# Binder variants against a bacterial plasmid stabilization protein

The target was a bacterial plasmid stabilization system protein, or possibly one domain of it.

Target sequence: MYKVVLTRKAKAFYANADKVLARKIAKSFDILEQTPYQHPNIKFLKGELKGYYRYRVGDYRIIYEIDDQIIQVIVIKIAHRSQVY

Starting minibinder, 92 residues: MRRRYTLMLILHPPDSPISAAEAARRAEAFLRRRLGPLAARAKLRVTARNGRLTITGDGPSRRPYGPPPSGEEAELDRRLDRAAAELERRLQ

Folding the sequences together gives this model.
């Protein structure tokens, strides 16, 4: 099982999210702990974000990468889909 | 109750003249000064891995993205966030 860890920016976003969004994000983290490579909401990114994954939560995106050597999912940022790419 | 958690990560610019390892050492010293006894009680440490600074410490038995901690842990969380924001600016 992976550990989900957050950058300061991602942590701040989560702390300021309303309760409904925060609950959805927390459920997304539970999924990332188990299946960070494969889920209907997960895509591997290309272009400027090559090497990262995104998890879709409504109109928001969790941008992350995976470190298999220490079994971590590193959440880089959480942002509205219009502000991610 | 007391476990070691990754409290947050700070991205270190790849073009920085300061190595990630040196940045981690400076960051830890900075946090100890800014947070004082809170940093000591939480046993805050900063290490470098893959261009990222990892801040670890003793925390509540919960995920780092769960509800805000109570009392002293909530104070640490708030003060650490503010100090880390300043630290990110200094590392540029």

All structures and binding outcomes here were computed, not measured.

## R52Y

The R52Y variant was predicted to bind the target far less tightly than the starting design. Arg52, on the binder's third strand, had formed a salt bridge with the target's Glu65 and rested against its Ile74. With tyrosine, the complex could not be modelled reliably, possibly because a neutral ring cannot replace that charge pairing.

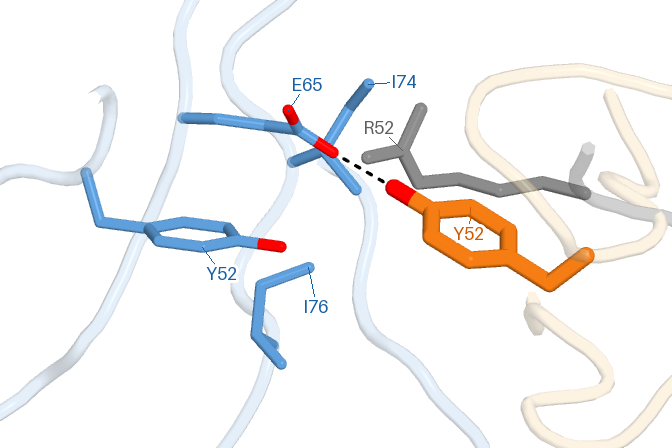
R52Y, with the old side chain in gray, the new in orange, and the target's Tyr52, Glu65, Ile74 and Ile76 in blue. Each close-up shows one of several predicted models, with close polar atoms joined by dashes; the text counts only contacts that most of the models share.

## A85D

When A85D was introduced into the starting design, predicted binding weakened sharply. Ala85, on the binder's third helix, had lain against the target's Arg8, and the variant gave no dependable complex. Although aspartate can pair with arginine, this spot may face the hydrocarbon part of Arg8, where a charge would be costly to bury.

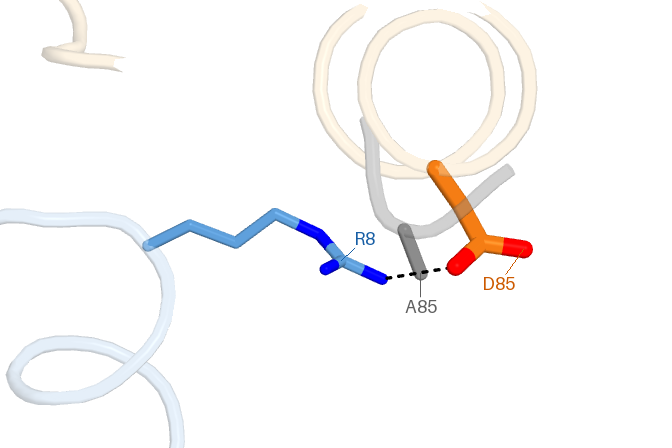
A85D beside the target's Arg8.

## Y65W

Given Y65W, the variant was expected to surpass the starting design in binding by a wide margin. Tyr65, in a binder loop, had sat against the target's Val4, Leu6, Tyr14 and Phe29, hydrogen bonding to Glu33 and, through the backbone, to Tyr14.

Tryptophan gave up Leu6 but kept the other hydrophobic partners and the Tyr14 bond. It also reached Ala26, leaned against Glu33 and hydrogen bonded to Asp30 instead. Elsewhere, the binder's Asp81 gained a salt bridge with the target's Lys11. The larger ring probably filled this hydrophobic patch better while still offering a donor to its acidic rim. This variant became the current lead.

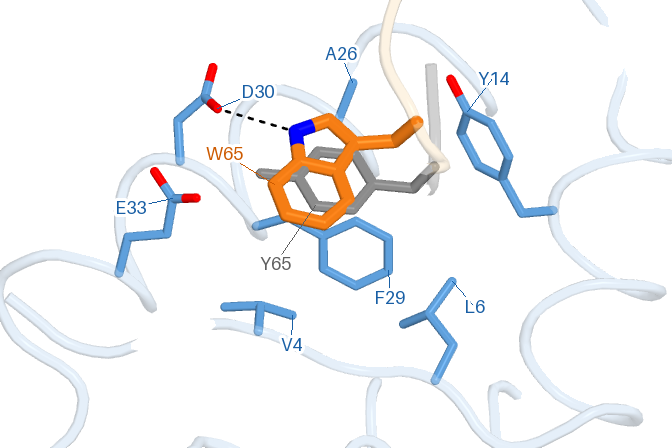
Y65W among the target's Val4, Leu6, Tyr14, Ala26, Phe29, Asp30 and Glu33.

## G57A

The G57A mutant was predicted to bind less avidly than the current lead. Neither glycine nor alanine at this position on the binder's third strand made lasting contact with the target, so the contacts did not explain the loss.

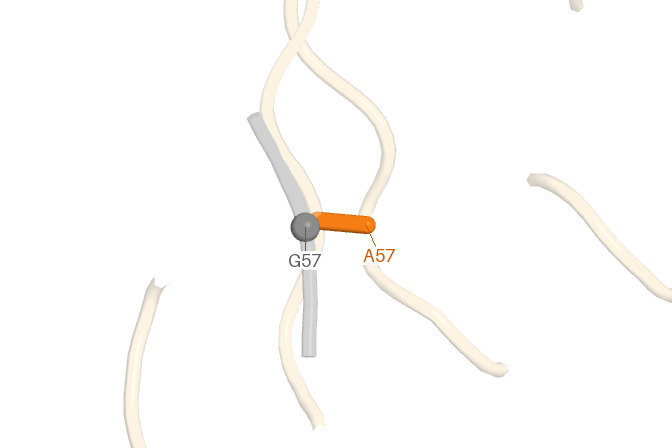
G57A, with no target residue close enough to show.

## E88R

The E88R variant was computed to bind much less tightly than the current lead. Glu88, on the binder's third helix, had lain along the target's Arg8 and formed a salt bridge with it. The charge reversal left no trustworthy binding arrangement, plausibly because attraction had become repulsion.

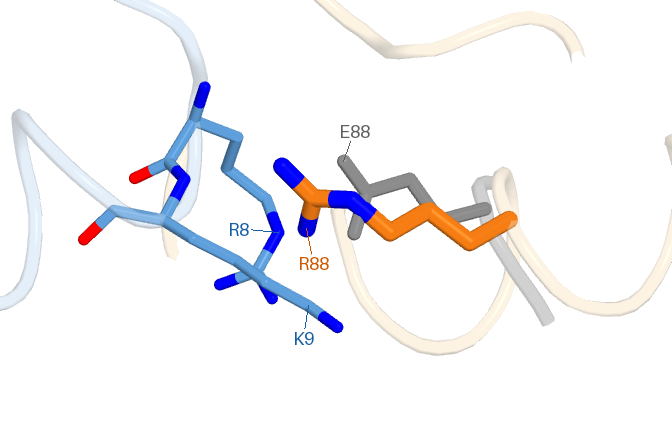
E88R, overlaid on the earlier design's pose, near the target's Arg8 and Lys9.

## L11M

With L11M in place, predicted binding was essentially unchanged. Leu11, on the binder's first strand, had nestled against the target's Thr7 and Ile76, whereas methionine only grazed them. This contact seemed to tolerate a looser hydrophobic fit. The lead kept leucine.

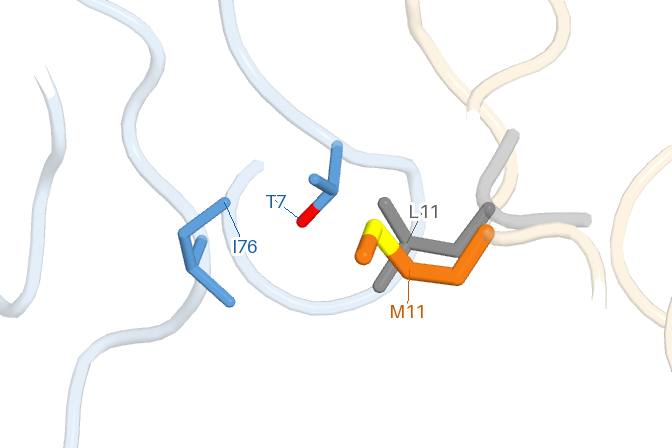
L11M next to the target's Thr7 and Ile76.

## R49N

Given R49N, the variant was expected to fall far short of the current lead in binding. Arg49, on the binder's second strand, had made a salt bridge with the target's Asp67, a hydrogen bond to Gln69 and a contact with Ile70. No reliable complex emerged with asparagine, which probably lacked both the charge and the reach to serve that target region.

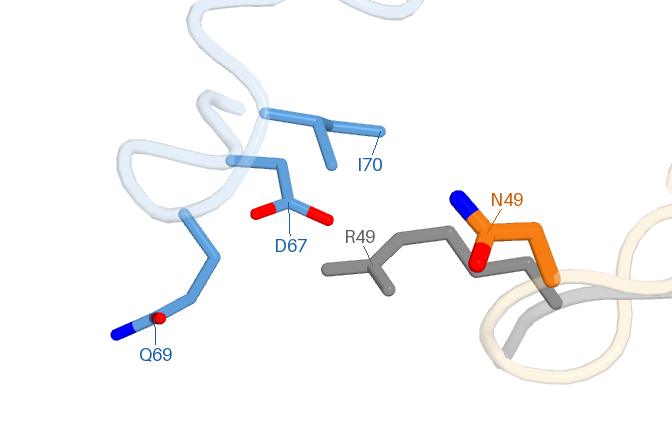
R49N with the target's Asp67, Gln69 and Ile70.

## L7E

The L7E mutant was predicted to bind far less avidly than the current lead. Leu7, on the binder's first strand, had only brushed the target's Lys11, and glutamate formed a salt bridge with it. However, the binder's Met8 lost the target's Arg8 and Lys11, and its Leu9 lost Val5. The new charge pair apparently came at the expense of the neighboring strand contacts.

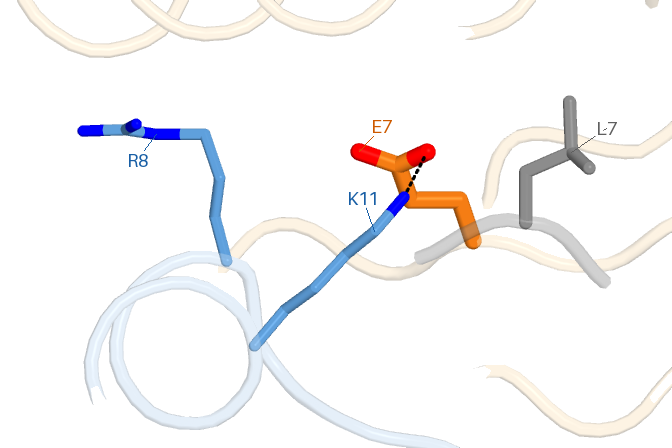
L7E near the target's Arg8 and Lys11.

## A85V

The A85V variant was predicted to bind more tightly than the current lead. Like alanine, valine lay against the target's Arg8, and its larger nonpolar surface may have covered the arginine's hydrocarbon stem better, without the charge that aspartate had brought.

Elsewhere, the binder's Arg52 gained a salt bridge with the target's Asp67, while binder Asn50 lost its hydrogen bond to Asp67 and binder Asp77 lost its salt bridge with Lys11. A85V joined Y65W in the current lead.

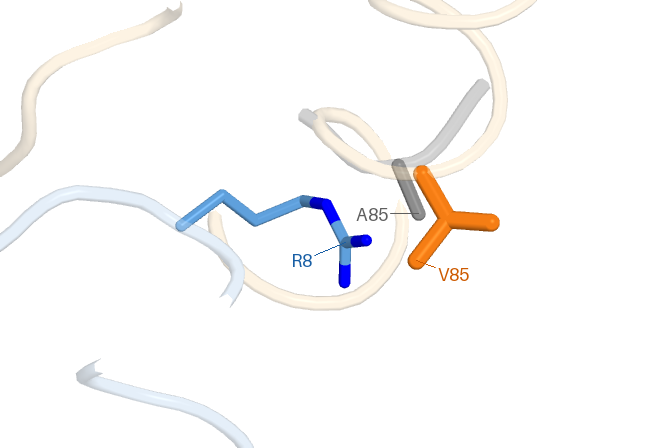
A85V against the target's Arg8.

## R52Y with Y65W and A85V

When R52Y was introduced into this lead, predicted binding dropped steeply. The binder's Arg52 had paired with the target's Glu65 and Asp67 and touched Ile74. Tyrosine offered only a hydrogen bond to Glu65 and contact with Glu65 and Ile76.

The binder's first strand also rearranged. Leu7 met the target's Arg8, Met8 moved from Arg8 to Thr7 and Ile74, and Leu9 lost Val5 and its backbone bond to Leu6. Both tests of this change suggested that the acidic patch favored a positive charge.

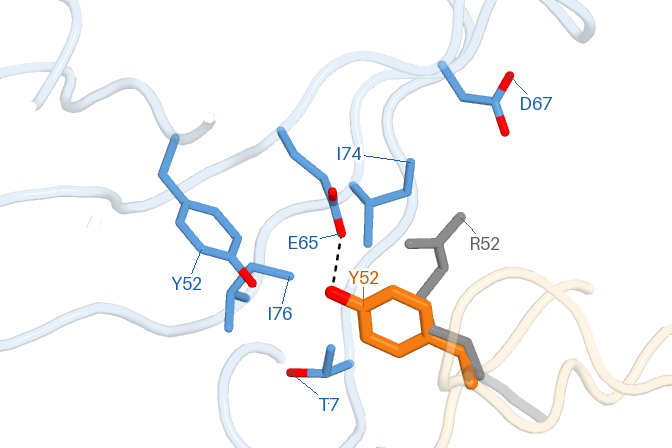
R52Y among the target's Thr7, Tyr52, Glu65, Asp67, Ile74 and Ile76.

## L7I

Given L7I, the variant was expected to bind far more weakly than the current lead. Isoleucine lost leucine's faint contact with the target's Lys11, and the binder shifted position. Its Met8 left the target's Arg8 for Lys3 and Val5, and its Ile10 replaced its Thr6 and Leu9 against Val5. Since glutamate had also disturbed this strand, leucine's particular shape may have helped to seat it.

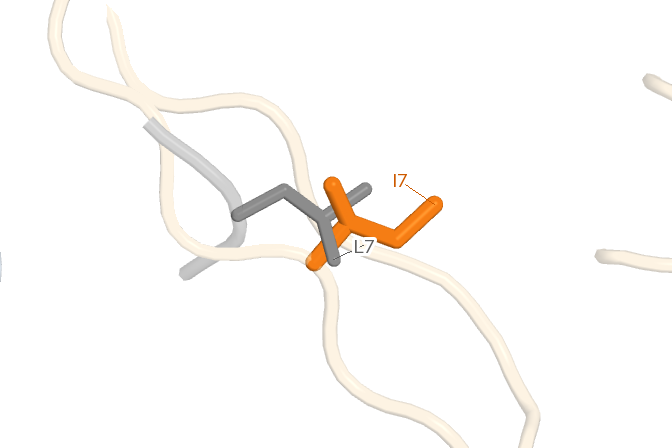
L7I, with no target residue near enough to draw.

## A20P

The A20P mutant was predicted to bind about as well as the current lead. Neither residue at this site on the binder's first helix had sustained contact with the target. The bonds from binder Asn50 to target Asp67 and from binder Asp77 to target Lys11 returned, without evident benefit. The change was not kept.

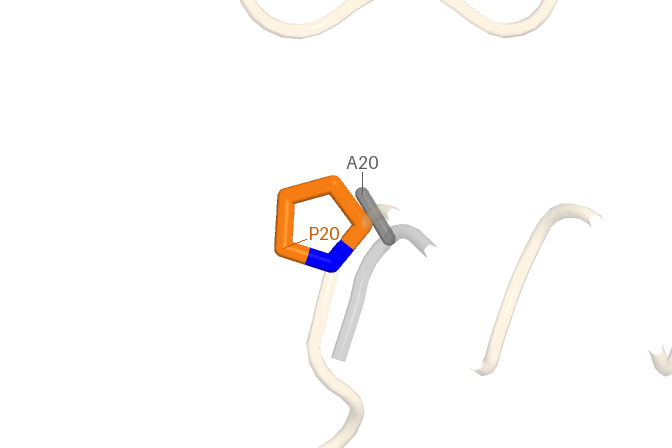
A20P, with no target residue in drawing range.

## R63N

The R63N variant was computed to bind far less tightly than the current lead. Arg63, in the same binder loop as Trp65, had rested against the target's Glu33 and formed a salt bridge with it. Asparagine yielded no credible complex, suggesting that this acidic stretch of target helix called for a long, positive side chain.

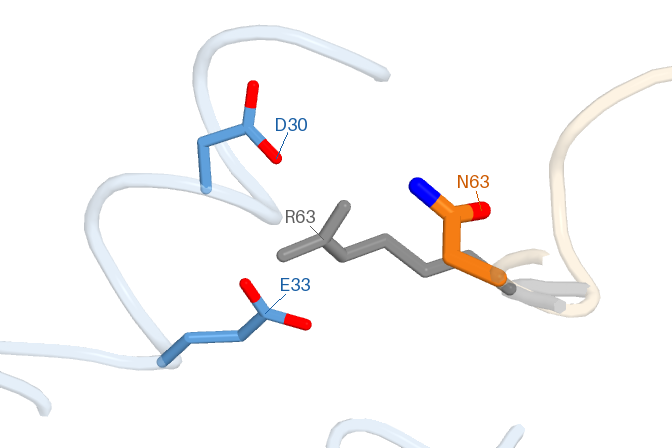
R63N by the target's Asp30 and Glu33.

## R4A

Introducing R4A weakened predicted binding relative to the current lead. Arg4, on the binder's first strand, had only skimmed the target's Lys3, and alanine made no persistent contact. The variant regained hydrogen bonds that the lead lacked, from binder Asn50 to target Asp67 and from binder Trp65 to target Asp30. The contacts offered no clear reason for the decline.

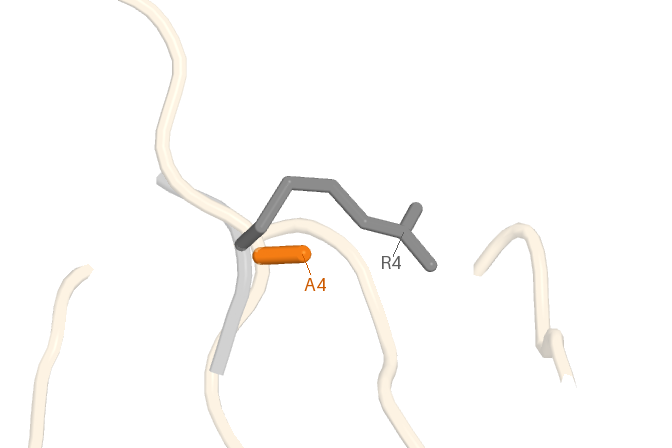
R4A, with no target residue close enough to appear.

## V85W

Given V85W, the variant was expected to roughly equal the current lead in binding. Tryptophan still lay against the target's Arg8. The binder's Asp77 recovered its salt bridge with Lys11, while its Arg52 lost the one with Asp67. The site seemed to welcome nonpolar side chains larger than alanine, with no further reward beyond valine, which was retained.

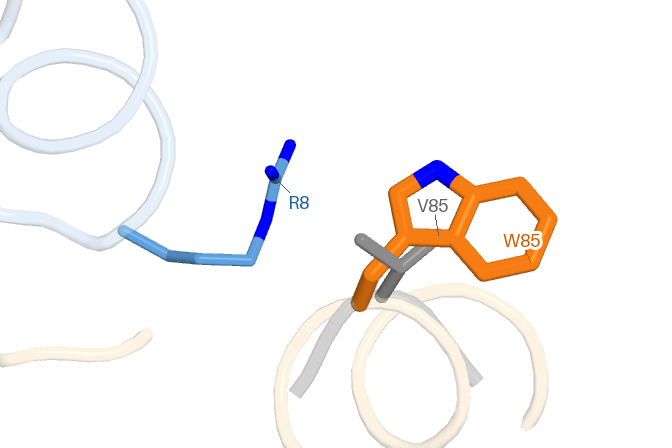
V85W alongside the target's Arg8.

## L9Q

The L9Q mutant was predicted to bind much less avidly than the current lead. Leu9, on the binder's first strand, had contacted the target's Val5, Leu6, Thr7 and Ile74, with backbone-to-backbone hydrogen bonds to Leu6 and Arg8. Glutamine gave no dependable complex, probably because its polar amide suited this largely hydrophobic seam poorly.

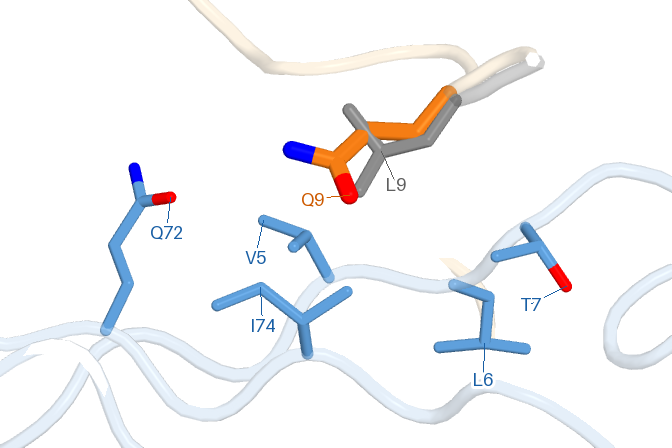
L9Q with the target's Val5, Leu6, Thr7, Gln72 and Ile74.

## L9A

The L9A variant was predicted to bind less tightly than the current lead. Alanine preserved the backbone bonds and the contact with the target's Thr7, but no longer nestled against Val5, Leu6 or Ile74. The Asn50 and Trp65 hydrogen bonds seen with R4A reappeared. A methyl group seemed compatible with strand pairing but too small to fill the site.

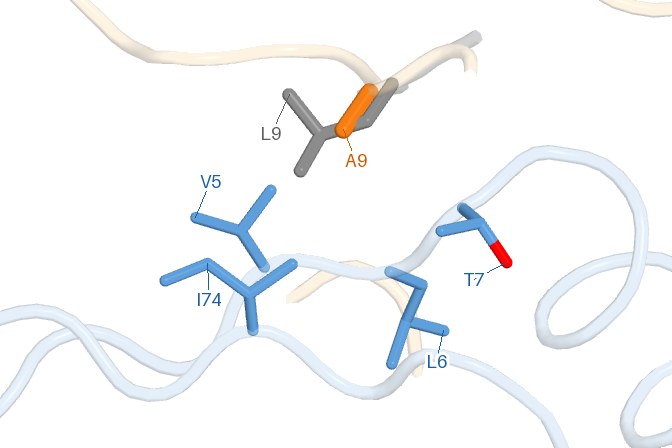
L9A facing the target's Val5, Leu6, Thr7 and Ile74.

## L9V

When L9V was introduced into the current lead, predicted binding improved. Valine kept the backbone bonds and the contacts with the target's Val5, Leu6 and Thr7, giving up only Ile74. The binder's Asn50 and Trp65 again hydrogen bonded to Asp67 and Asp30, but they had also done so in R4A and L9A, so those bonds alone were an unlikely explanation. Valine's branched shape favors strands and may have steadied the pairing while covering more surface than alanine. L9V was carried into the current lead.

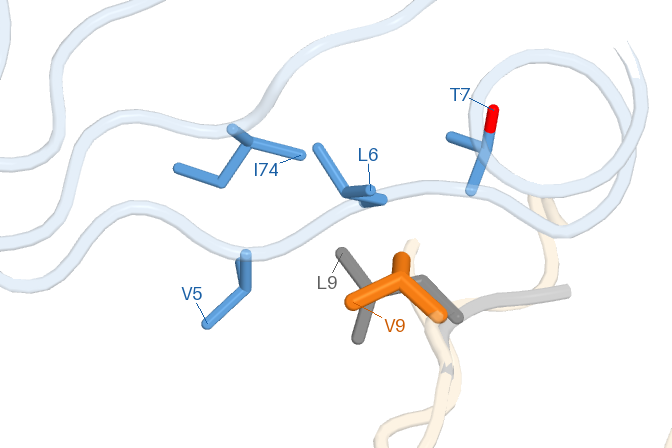
L9V beside the target's Val5, Leu6, Thr7 and Ile74.

## V9K

Given V9K, the variant was expected to fall far below the current lead in binding. Val9 had fitted against the target's Val5, Leu6 and Thr7 at the paired strands, and with lysine the complex could not be placed reliably. Burying a charge there was probably unfavorable, in line with the glutamine result.

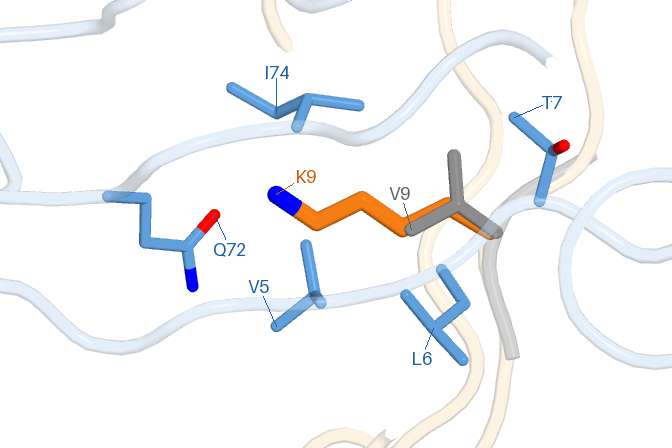
V9K, superimposed on the earlier design's pose, with the target's Val5, Leu6, Thr7, Gln72 and Ile74.

## The final design and what the target favored

The best design combined L9V, Y65W and A85V. It had a confidently modelled interface and was predicted to bind far better than the starting design.

Final sequence: MRRRYTLMVILHPPDSPISAAEAARRAEAFLRRRLGPLAARAKLRVTARNGRLTITGDGPSRRPWGPPPSGEEAELDRRLDRAAVELERRLQ

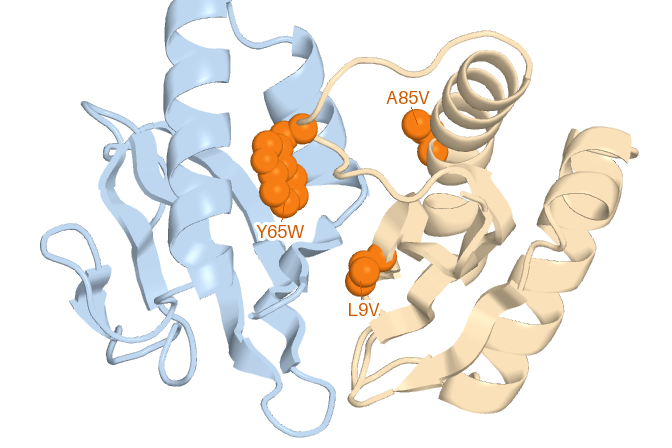
The final complex, with the target in pale blue, the binder in pale orange and the changed side chains as orange spheres.

The predictions favored a binder strand paired with the target's backbone at Leu6 and Arg8, with a compact hydrophobic residue at binder position 9. Valine did best, ahead of leucine and then alanine. Nearby, position 11 accepted leucine or methionine.

At binder position 65, the models strongly preferred tryptophan to tyrosine for the patch formed by the target's Val4, Tyr14, Ala26 and Phe29. Around the target's Arg8, they favored a negative charge at binder position 88 and a nonpolar side chain at 85, where valine was enough. The target's acidic residues were best met by binder arginines: Arg49 for Asp67, Arg52 for Glu65 and Asp67, and Arg63 for Glu33.

The predictions argued against neutralizing those arginines, reversing the charge at binder position 88, placing aspartate at 85, or putting polar or charged side chains at 9. They also favored keeping the binder's Arg4, Leu7 and Gly57, whose tested replacements lowered predicted binding even though these residues had little or no contact with the target.